User: The target is an HTH iclR-type domain-containing protein from candidate division MSBL1: MDKVIDEVLGPLADDYSIRILAATRDDGKTVRKLSRELDIPIATCYRRVKELVDANLLEVVDKKLTQEGKRATVLRTNVSFLQVSFEFEDRELKISIEPSEE

The starting binder is a nanobody: QVQLQESGGGLVQSGGSLRLSCAASRNTIILNEMGWYRQAPGNQRELVASITLGGSIEYVDSVKGRFTISRDIAENTVYLQMNSLNPEDTAVYYCKGVKLYGFISIIYWGKGTQVTVSS

Predicted starting complex, target first:
């Protein structure tokens, strides 16, 4: 399957990725916050976030200093609209992608 | 995935000209179709012009003879030359790109660029 198609359909088929995208729609969140809020194992959460950033569905919008003095990236969803439709009569799969405003 | 970046919008007096550009971020992915849509406040987004890899071009009737779409395939960029502008052309202009994989189509939209035509 083409890499571009995998970058869109893969996350849509993955529960963790969907929940990360939904949770970062309004406000940016760190990976640690996402892991806690969504009950996703921290290592898995980092891996999913990296995949979503590489696919340009999630973006780094800030860096924050943690209480431990380390820098944590803040992530927000990079799209405002993502629609997948399959028209069975025409046998067409349509994927529509709109960027986030701002 | 592909990101589309519009440029060239702005404020222009009636009768003036503007040239819009839209570049796709992944120049190794050749889009099967690129084009321009526009949306004025309170209206639906409407087609302005489109161009396919094969060179087929379509325009909405209201811009025929005034606007010219062209494409640089090597730079993965589409242009819209807008002449004889009038206030009714005022809108946000959105770039659209379409990539086809057999029965699968992926449609990409840009963030838009404002075009304002003053009387």
């Amino acid at each position: 399957m083409d890499k571009v198609i995998d970058e869109v359909l893969g996350p849509l088929a993955d529960d963790y990725s969907i929940r990360i995208l939904a949770a970062t729609r309004d406000d940016g969140k760190t990976v640690r916050k996402l892991s806690r809020e969504l009950d996703i194992p921290i290592a898995t959460c980092y891996r999913r976030v990296k995949e979503l950033v590489d696919a340009n569905l999630l973006e780094v919008v800030d860096k924050k200093l943690t209480q431990e003095g380390k820098r944590a990236t803040v992530l927000r969803t990079n799209v405002s609209f993502l629609q997948v439709s399959f028209e069975f009569e025409d046998r067409e799969l349509k994927i529509s992608i709109e960027p986030s405003e701002e | 995935q592909v990101q589309l970046q519009e440029s060239g919008g702005g404020l222009v007096q009636s009768g003036g000209s503007l040239r819009l550009s839209c570049a796709a971020s992944r120049n190794t992915i050749i889009l099967n179709e690129m084009g321009w849509y526009r949306q004025a406040p309170g209206n639906q987004r409407e087609l302005v012009a489109s161009i396919t890899l094969g060179g087929s071009i379509e325009y909405v009737d209201s811009v025929k003879g005034r606007f010219t779409i062209s494409r640089d395939i090597a730079e993965n960029t589409v242009y819209l030359q807008m002449n004889s502008l009038n206030p009714e052309d005022t809108a946000v202009y959105y770039c659209k790109g379409v990539k086809l994989y057999g029965f699968i189509s992926i449609i990409y939209w840009g963030k838009g660029t404002q075009v304002t035509v003053s009387s």

Where do they meet?

Expert: The binder's CDR3 pairs with a target strand: Phe103, Ser105, Ile107 and framework Trp109 form backbone hydrogen bonds along target Leu93, Ile95 and Ile97. Nearby, binder Tyr101 reaches target Asp2 and the helical Ile5, while binder Arg26 forms a salt bridge with target Glu7. Numbering is sequential along each chain, not an antibody scheme. All structures and outcomes here are computed predictions, plausible but unmeasured.

User: What does binder tyrosine 108 to leucine do? The tyrosine rests against target Ile97.

Expert: This substitution is expected to reduce affinity. The candidate has no reliable pose, so I can only infer that leucine covers Ile97 less well than a broad ring.

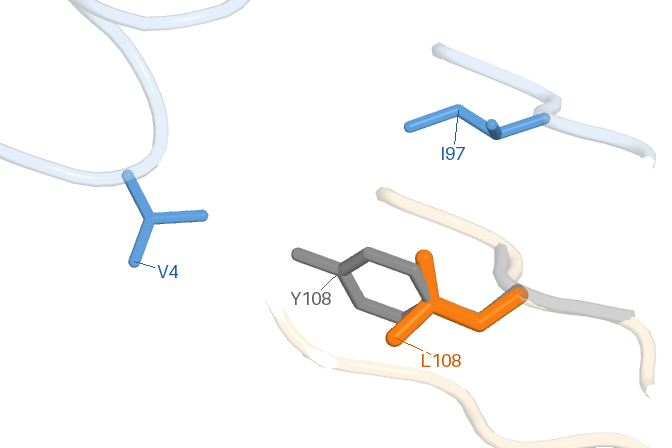
Tyrosine 108 to leucine, overlaid on the earlier pose, with the old side chain gray, the new orange, and target Val4 and Ile97 blue. In every panel, a dashed line is a polar contact in that particular model; only those that persist from model to model count as bonds in the text.

User: What about arginine 26 to tyrosine with serine 105 to glycine? The CDR1 arginine pairs with target Glu7, and the serine's backbone with target Leu93 and Ile95.

Expert: Together they are expected to reduce affinity, and the binder's placement is uncertain. Losing the charge or loosening the strand with glycine could each be responsible.

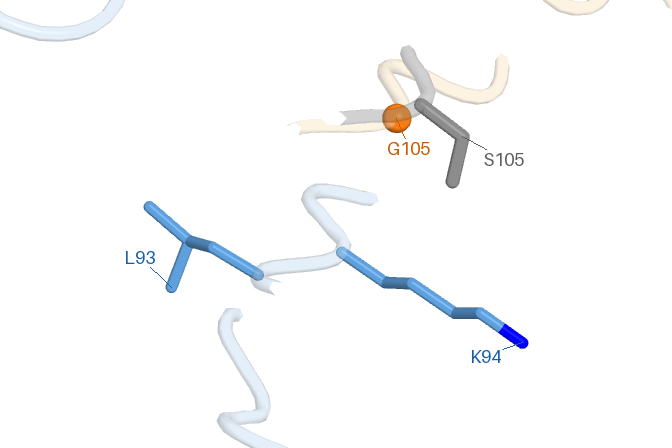
Serine 105 to glycine, beside target Leu93 and Lys94.

User: And tyrosine 101 to leucine? The tyrosine hydrogen-bonds to target Asp2 and lies against both it and Ile5.

Expert: Predicted affinity is about unchanged, so the starting design stays. The tyrosine may be dispensable, though no dependable pose shows what leucine does.

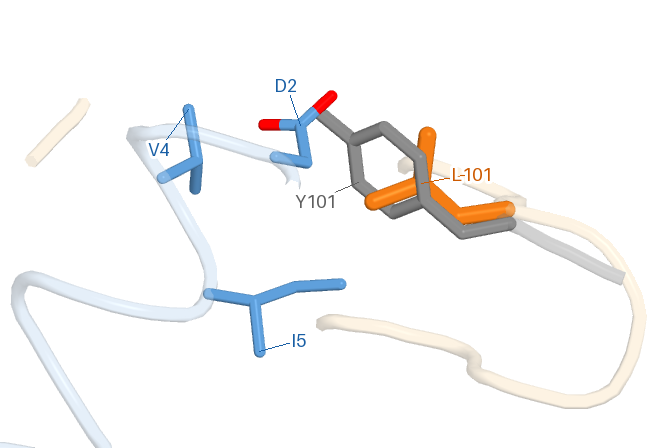
Tyrosine 101 to leucine, near target Asp2, Val4 and Ile5.

User: How does serine 105 to proline fare, where the backbone bonds to target Leu93 and Ile95?

Expert: It is expected to reduce affinity. The pose is unresolved, but proline lacks the amide hydrogen used in strand pairing, a likely cause.

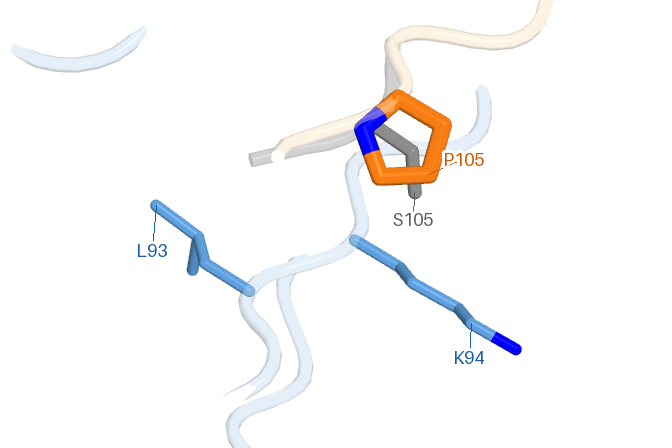
Serine 105 to proline, beside target Leu93 and Lys94.

User: Binder Ile104 nestles against target Ile5 and Leu93. What about isoleucine 104 to phenylalanine?

Expert: The substitution is expected to reduce affinity. Its contacts cannot be assigned reliably; perhaps the ring is too bulky for this spot between helix and strand.

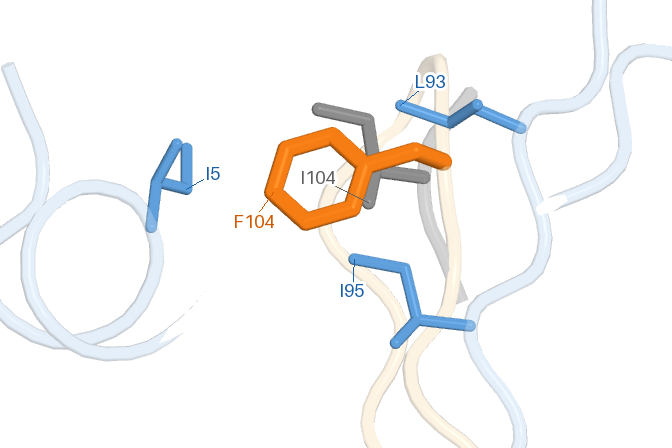
Isoleucine 104 to phenylalanine, among target Ile5, Leu93 and Ile95.

User: And isoleucine 106 to arginine, where the binder touches target Ile95?

Expert: Arginine is expected to reduce affinity, leaving the start as the best design so far. No trustworthy pose emerges, but placing a charge against this hydrophobic surface is probably costly.

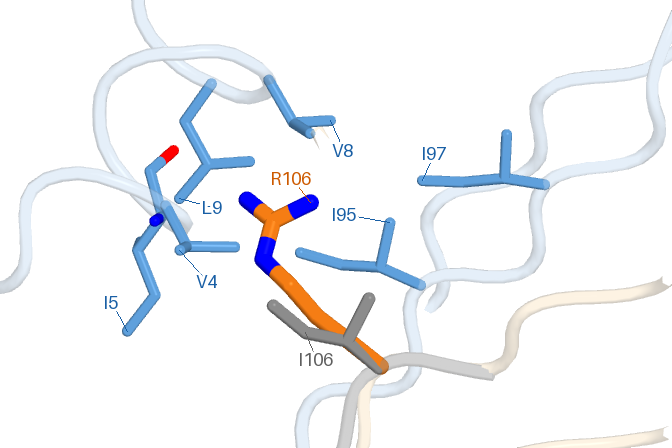
Isoleucine 106 to arginine, overlaid on the earlier pose near target Val4, Ile5, Ile95 and Ile97.

User: What about isoleucine 107 to histidine? The isoleucine touches target Ser96, and its backbone bonds to Ile95 and Ile97.

Expert: This candidate is expected to enhance affinity and becomes the best design so far. Histidine keeps the backbone bonds and leans on target Lys94, while binder Gln1 gains a backbone hydrogen bond to target Asn56. A polar ring may suit this more polar face of the strand.

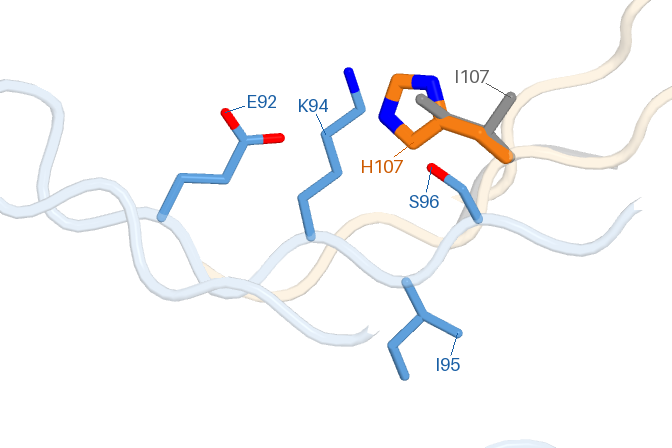
Isoleucine 107 to histidine, with target Glu92, Lys94, Ile95 and Ser96.

User: From there, what of isoleucine 106 to phenylalanine with histidine 107 to phenylalanine? The present side chains touch target Ile95 and Lys94, respectively.

Expert: The pair is expected to reduce affinity and gives no clear pose. Crowding at 106 or lost polarity at 107 might explain it, but their effects cannot be separated.

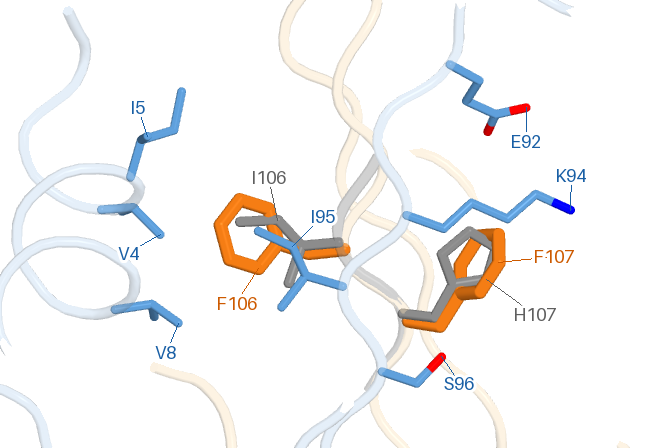
Isoleucine 106 and histidine 107 to phenylalanine, near target Ile5, Lys94 and Ile95.

User: And isoleucine 104 to arginine with tyrosine 108 to leucine? The isoleucine contacts target Ile5 and Leu93, the tyrosine target Ile97.

Expert: These are expected to reduce affinity greatly, with no credible pose. Leu108 alone is already unfavorable in the starting design, and a charge among hydrophobic residues plausibly adds to the damage.

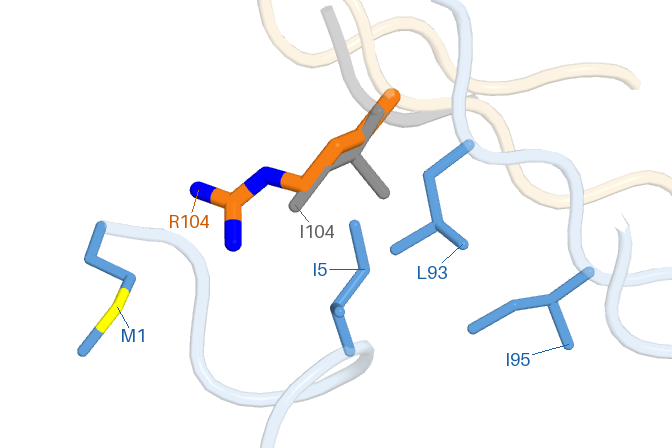
Isoleucine 104 to arginine, among target Met1, Ile5, Leu93 and Ile95.

User: Binder Lys99, in CDR3, has no consistent target contact. What does lysine 99 to tyrosine do?

Expert: It is expected to enhance affinity and is carried forward with His107. Tyrosine hydrogen-bonds to target Asp2 and lies against Asp2, Val4 and Ile5. Binder Ile106 also reaches target Ile5 and Ile97, though binder Gln3 loses target Asn56. The ring probably helps by covering the helix's hydrophobic start while offering Asp2 a polar partner.

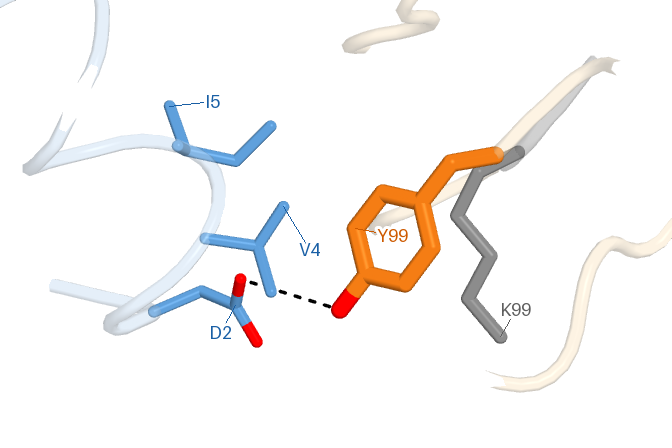
Lysine 99 to tyrosine, beside target Asp2, Val4 and Ile5.

User: What about phenylalanine 103 to glycine with tyrosine 108 to alanine? The first ring meets target Phe86 and Leu93, the second target Ile97.

Expert: That combination is expected to reduce affinity. Gly103 retains only the backbone bond to Leu93, Ala108 just grazes Ile97, and binder Tyr101 loses target Ile5. New contacts from binder Gln3 to target Asn56 and binder Ile106 to target Val4 apparently cannot offset the lost packing.

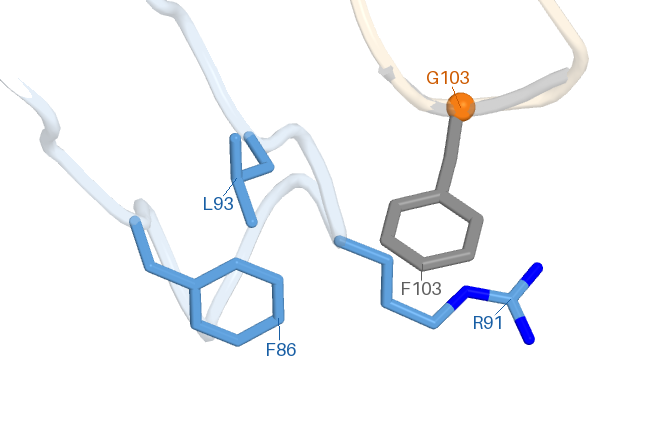
Phenylalanine 103 to glycine, near target Phe86, Arg91 and Leu93.

User: How about isoleucine 104 to valine, against target Ile5 and Leu93?

Expert: Affinity is expected to hold about steady, so Ile104 stays. Valine keeps both contacts, suggesting the extra carbon matters little. Binder Lys111 gains a salt bridge to target Glu102 and binder Ile106 reaches target Val4, while binder Tyr99 loses target Ile5.

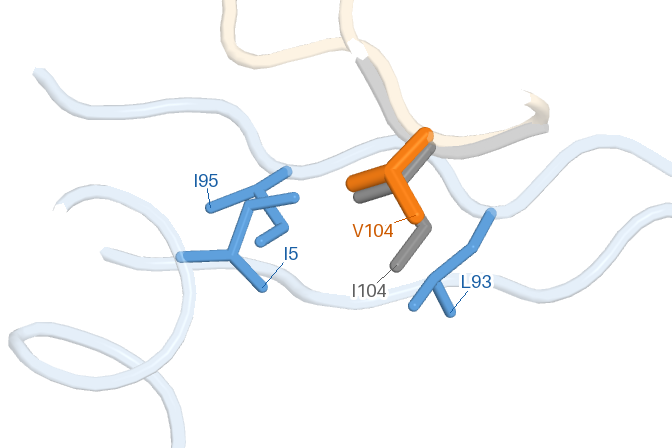
Isoleucine 104 to valine, among target Ile5, Leu93 and Ile95.

User: And phenylalanine 103 to methionine, replacing the ring beside target Phe86 and Leu93?

Expert: Little change in affinity is predicted, and the substitution is not kept. Methionine preserves the backbone bond to Leu93 and rests on target Arg91 instead, so one contact may compensate for the others.

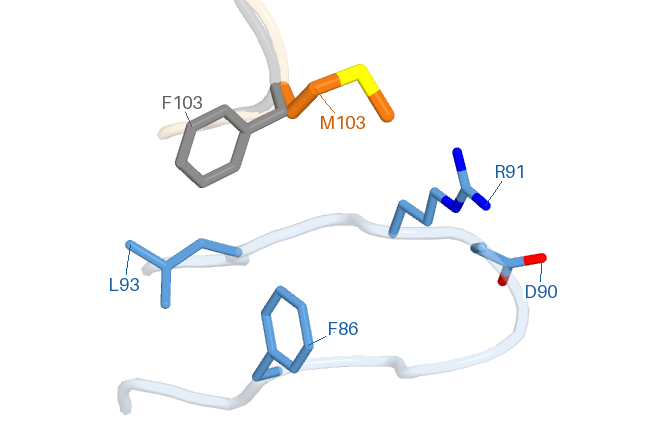
Phenylalanine 103 to methionine, near target Phe86, Asp90, Arg91 and Leu93.

User: What does isoleucine 104 to threonine do at its contact with target Ile5 and Leu93?

Expert: It is expected to leave affinity much the same, and is not adopted. Threonine touches both residues; binder Ile106 gains target Val4, while binder Phe103 loses its packing against Leu93. Like isoleucine and valine, threonine is beta-branched, so shape may count for more than strict hydrophobicity.

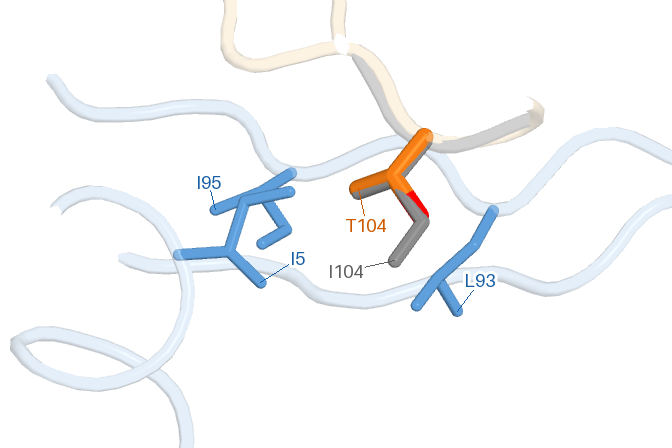
Isoleucine 104 to threonine, among target Ile5, Leu93 and Ile95.

User: What about serine 56 to isoleucine with histidine 107 to isoleucine? The CDR2 serine has no lasting target contact, and the histidine's backbone pairs with target Ile95 and Ile97.

Expert: This candidate is expected to reduce affinity. Binder Ile56 also makes no regular contact and Ile107 keeps both bonds, so the contacts do not explain it. The result agrees with the earlier preference for histidine, though position 56 could contribute.

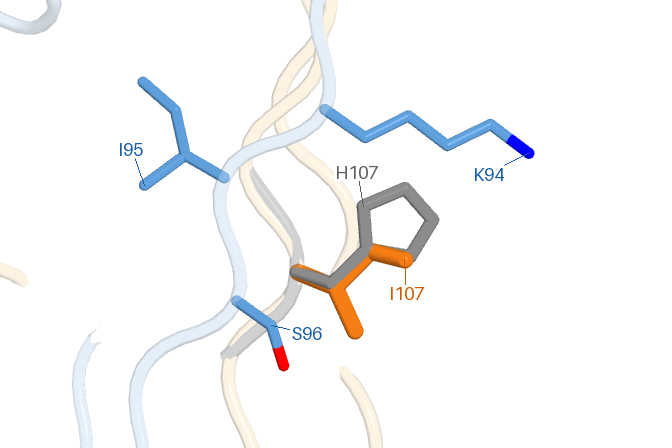
Histidine 107 to isoleucine, with target Lys94, Ile95 and Ser96.

User: And tyrosine 99 to arginine? The tyrosine bonds to target Asp2 and covers it, Val4 and Ile5.

Expert: The swap is expected to reduce affinity. Arginine forms a salt bridge with Asp2 but gives up the ring's packing, which probably matters more. Binder Tyr101 gains target Met1, while binder Arg26 comes near the like-charged target Lys3, possibly a further cost.

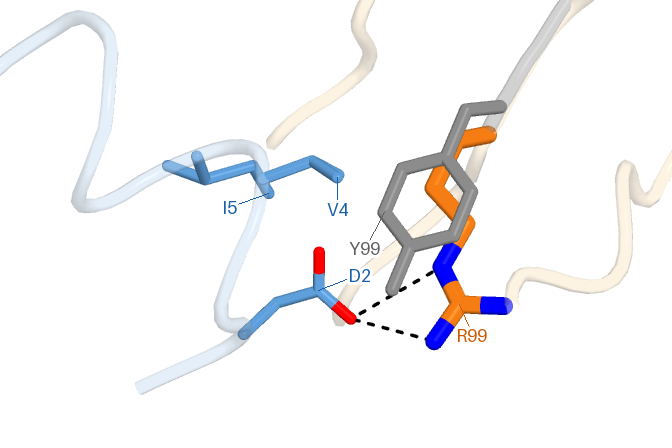
Tyrosine 99 to arginine, beside target Asp2, Val4 and Ile5.

User: What about tyrosine 101 to lysine with phenylalanine 103 to lysine? In the best design so far, the tyrosine touches target Asp2 and Ile5, the phenylalanine target Phe86 and Leu93.

Expert: Together they are expected to enhance affinity, and both are kept. Lys101 retains its contacts and adds a salt bridge to Asp2. Lys103 keeps the backbone bond to Leu93, hydrogen-bonds to the backbone of target Asp90 and lies along Glu92. Binder Ile106 gains target Val4. Positive charges likely suit these acidic surroundings, though neither lysine can be credited alone.

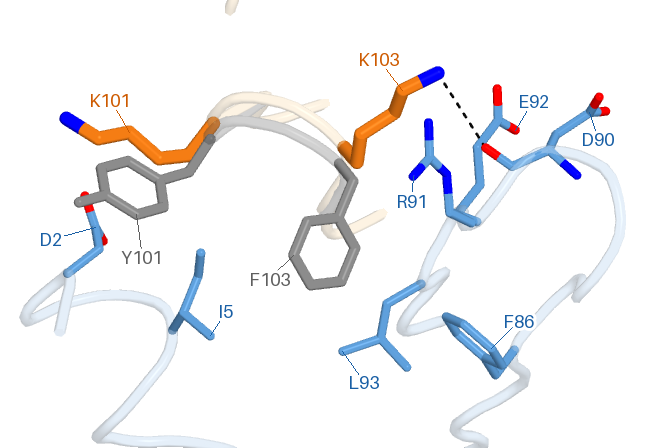
Tyrosine 101 and phenylalanine 103 to lysine, near target Asp2, Ile5, Asp90, Glu92 and Leu93.

User: Which design is best overall?

Expert: The one carrying Tyr99, Lys101, Lys103 and His107, a combination expected to enhance affinity greatly over the start, with a confidently modelled interface: QVQLQESGGGLVQSGGSLRLSCAASRNTIILNEMGWYRQAPGNQRELVASITLGGSIEYVDSVKGRFTISRDIAENTVYLQMNSLNPEDTAVYYCKGVYLKGKISIHYWGKGTQVTVSS

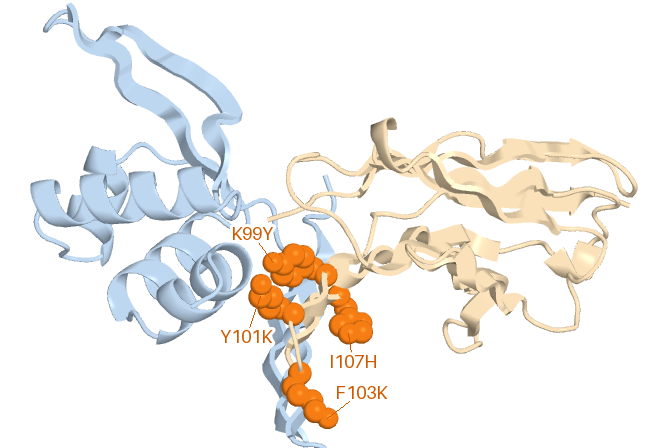
The final complex, with the target pale blue, the binder pale orange and side chains that differ from the start as orange spheres.

User: What does this target want from a binder?

Expert: The predictions favor a strand whose backbone at binder positions 103, 105, 107 and 109 pairs with target Leu93, Ile95 and Ile97. On the hydrophobic side, they favor a compact beta-branched residue at 104, isoleucine at 106, and tyrosines at 99 and 108 covering the target's helix start and Ile97. On the polar side they favor histidine at 107, and near target Asp2 and Glu92, lysines together at 101 and 103.

They disfavor proline at 105, a bulky ring at 104, a smaller side chain at 108, and arginine in place of the packing residues at 99 or 106. Arginine at 104, glycine at 105 and losing binder Arg26 also look risky, though each appears only alongside another substitution.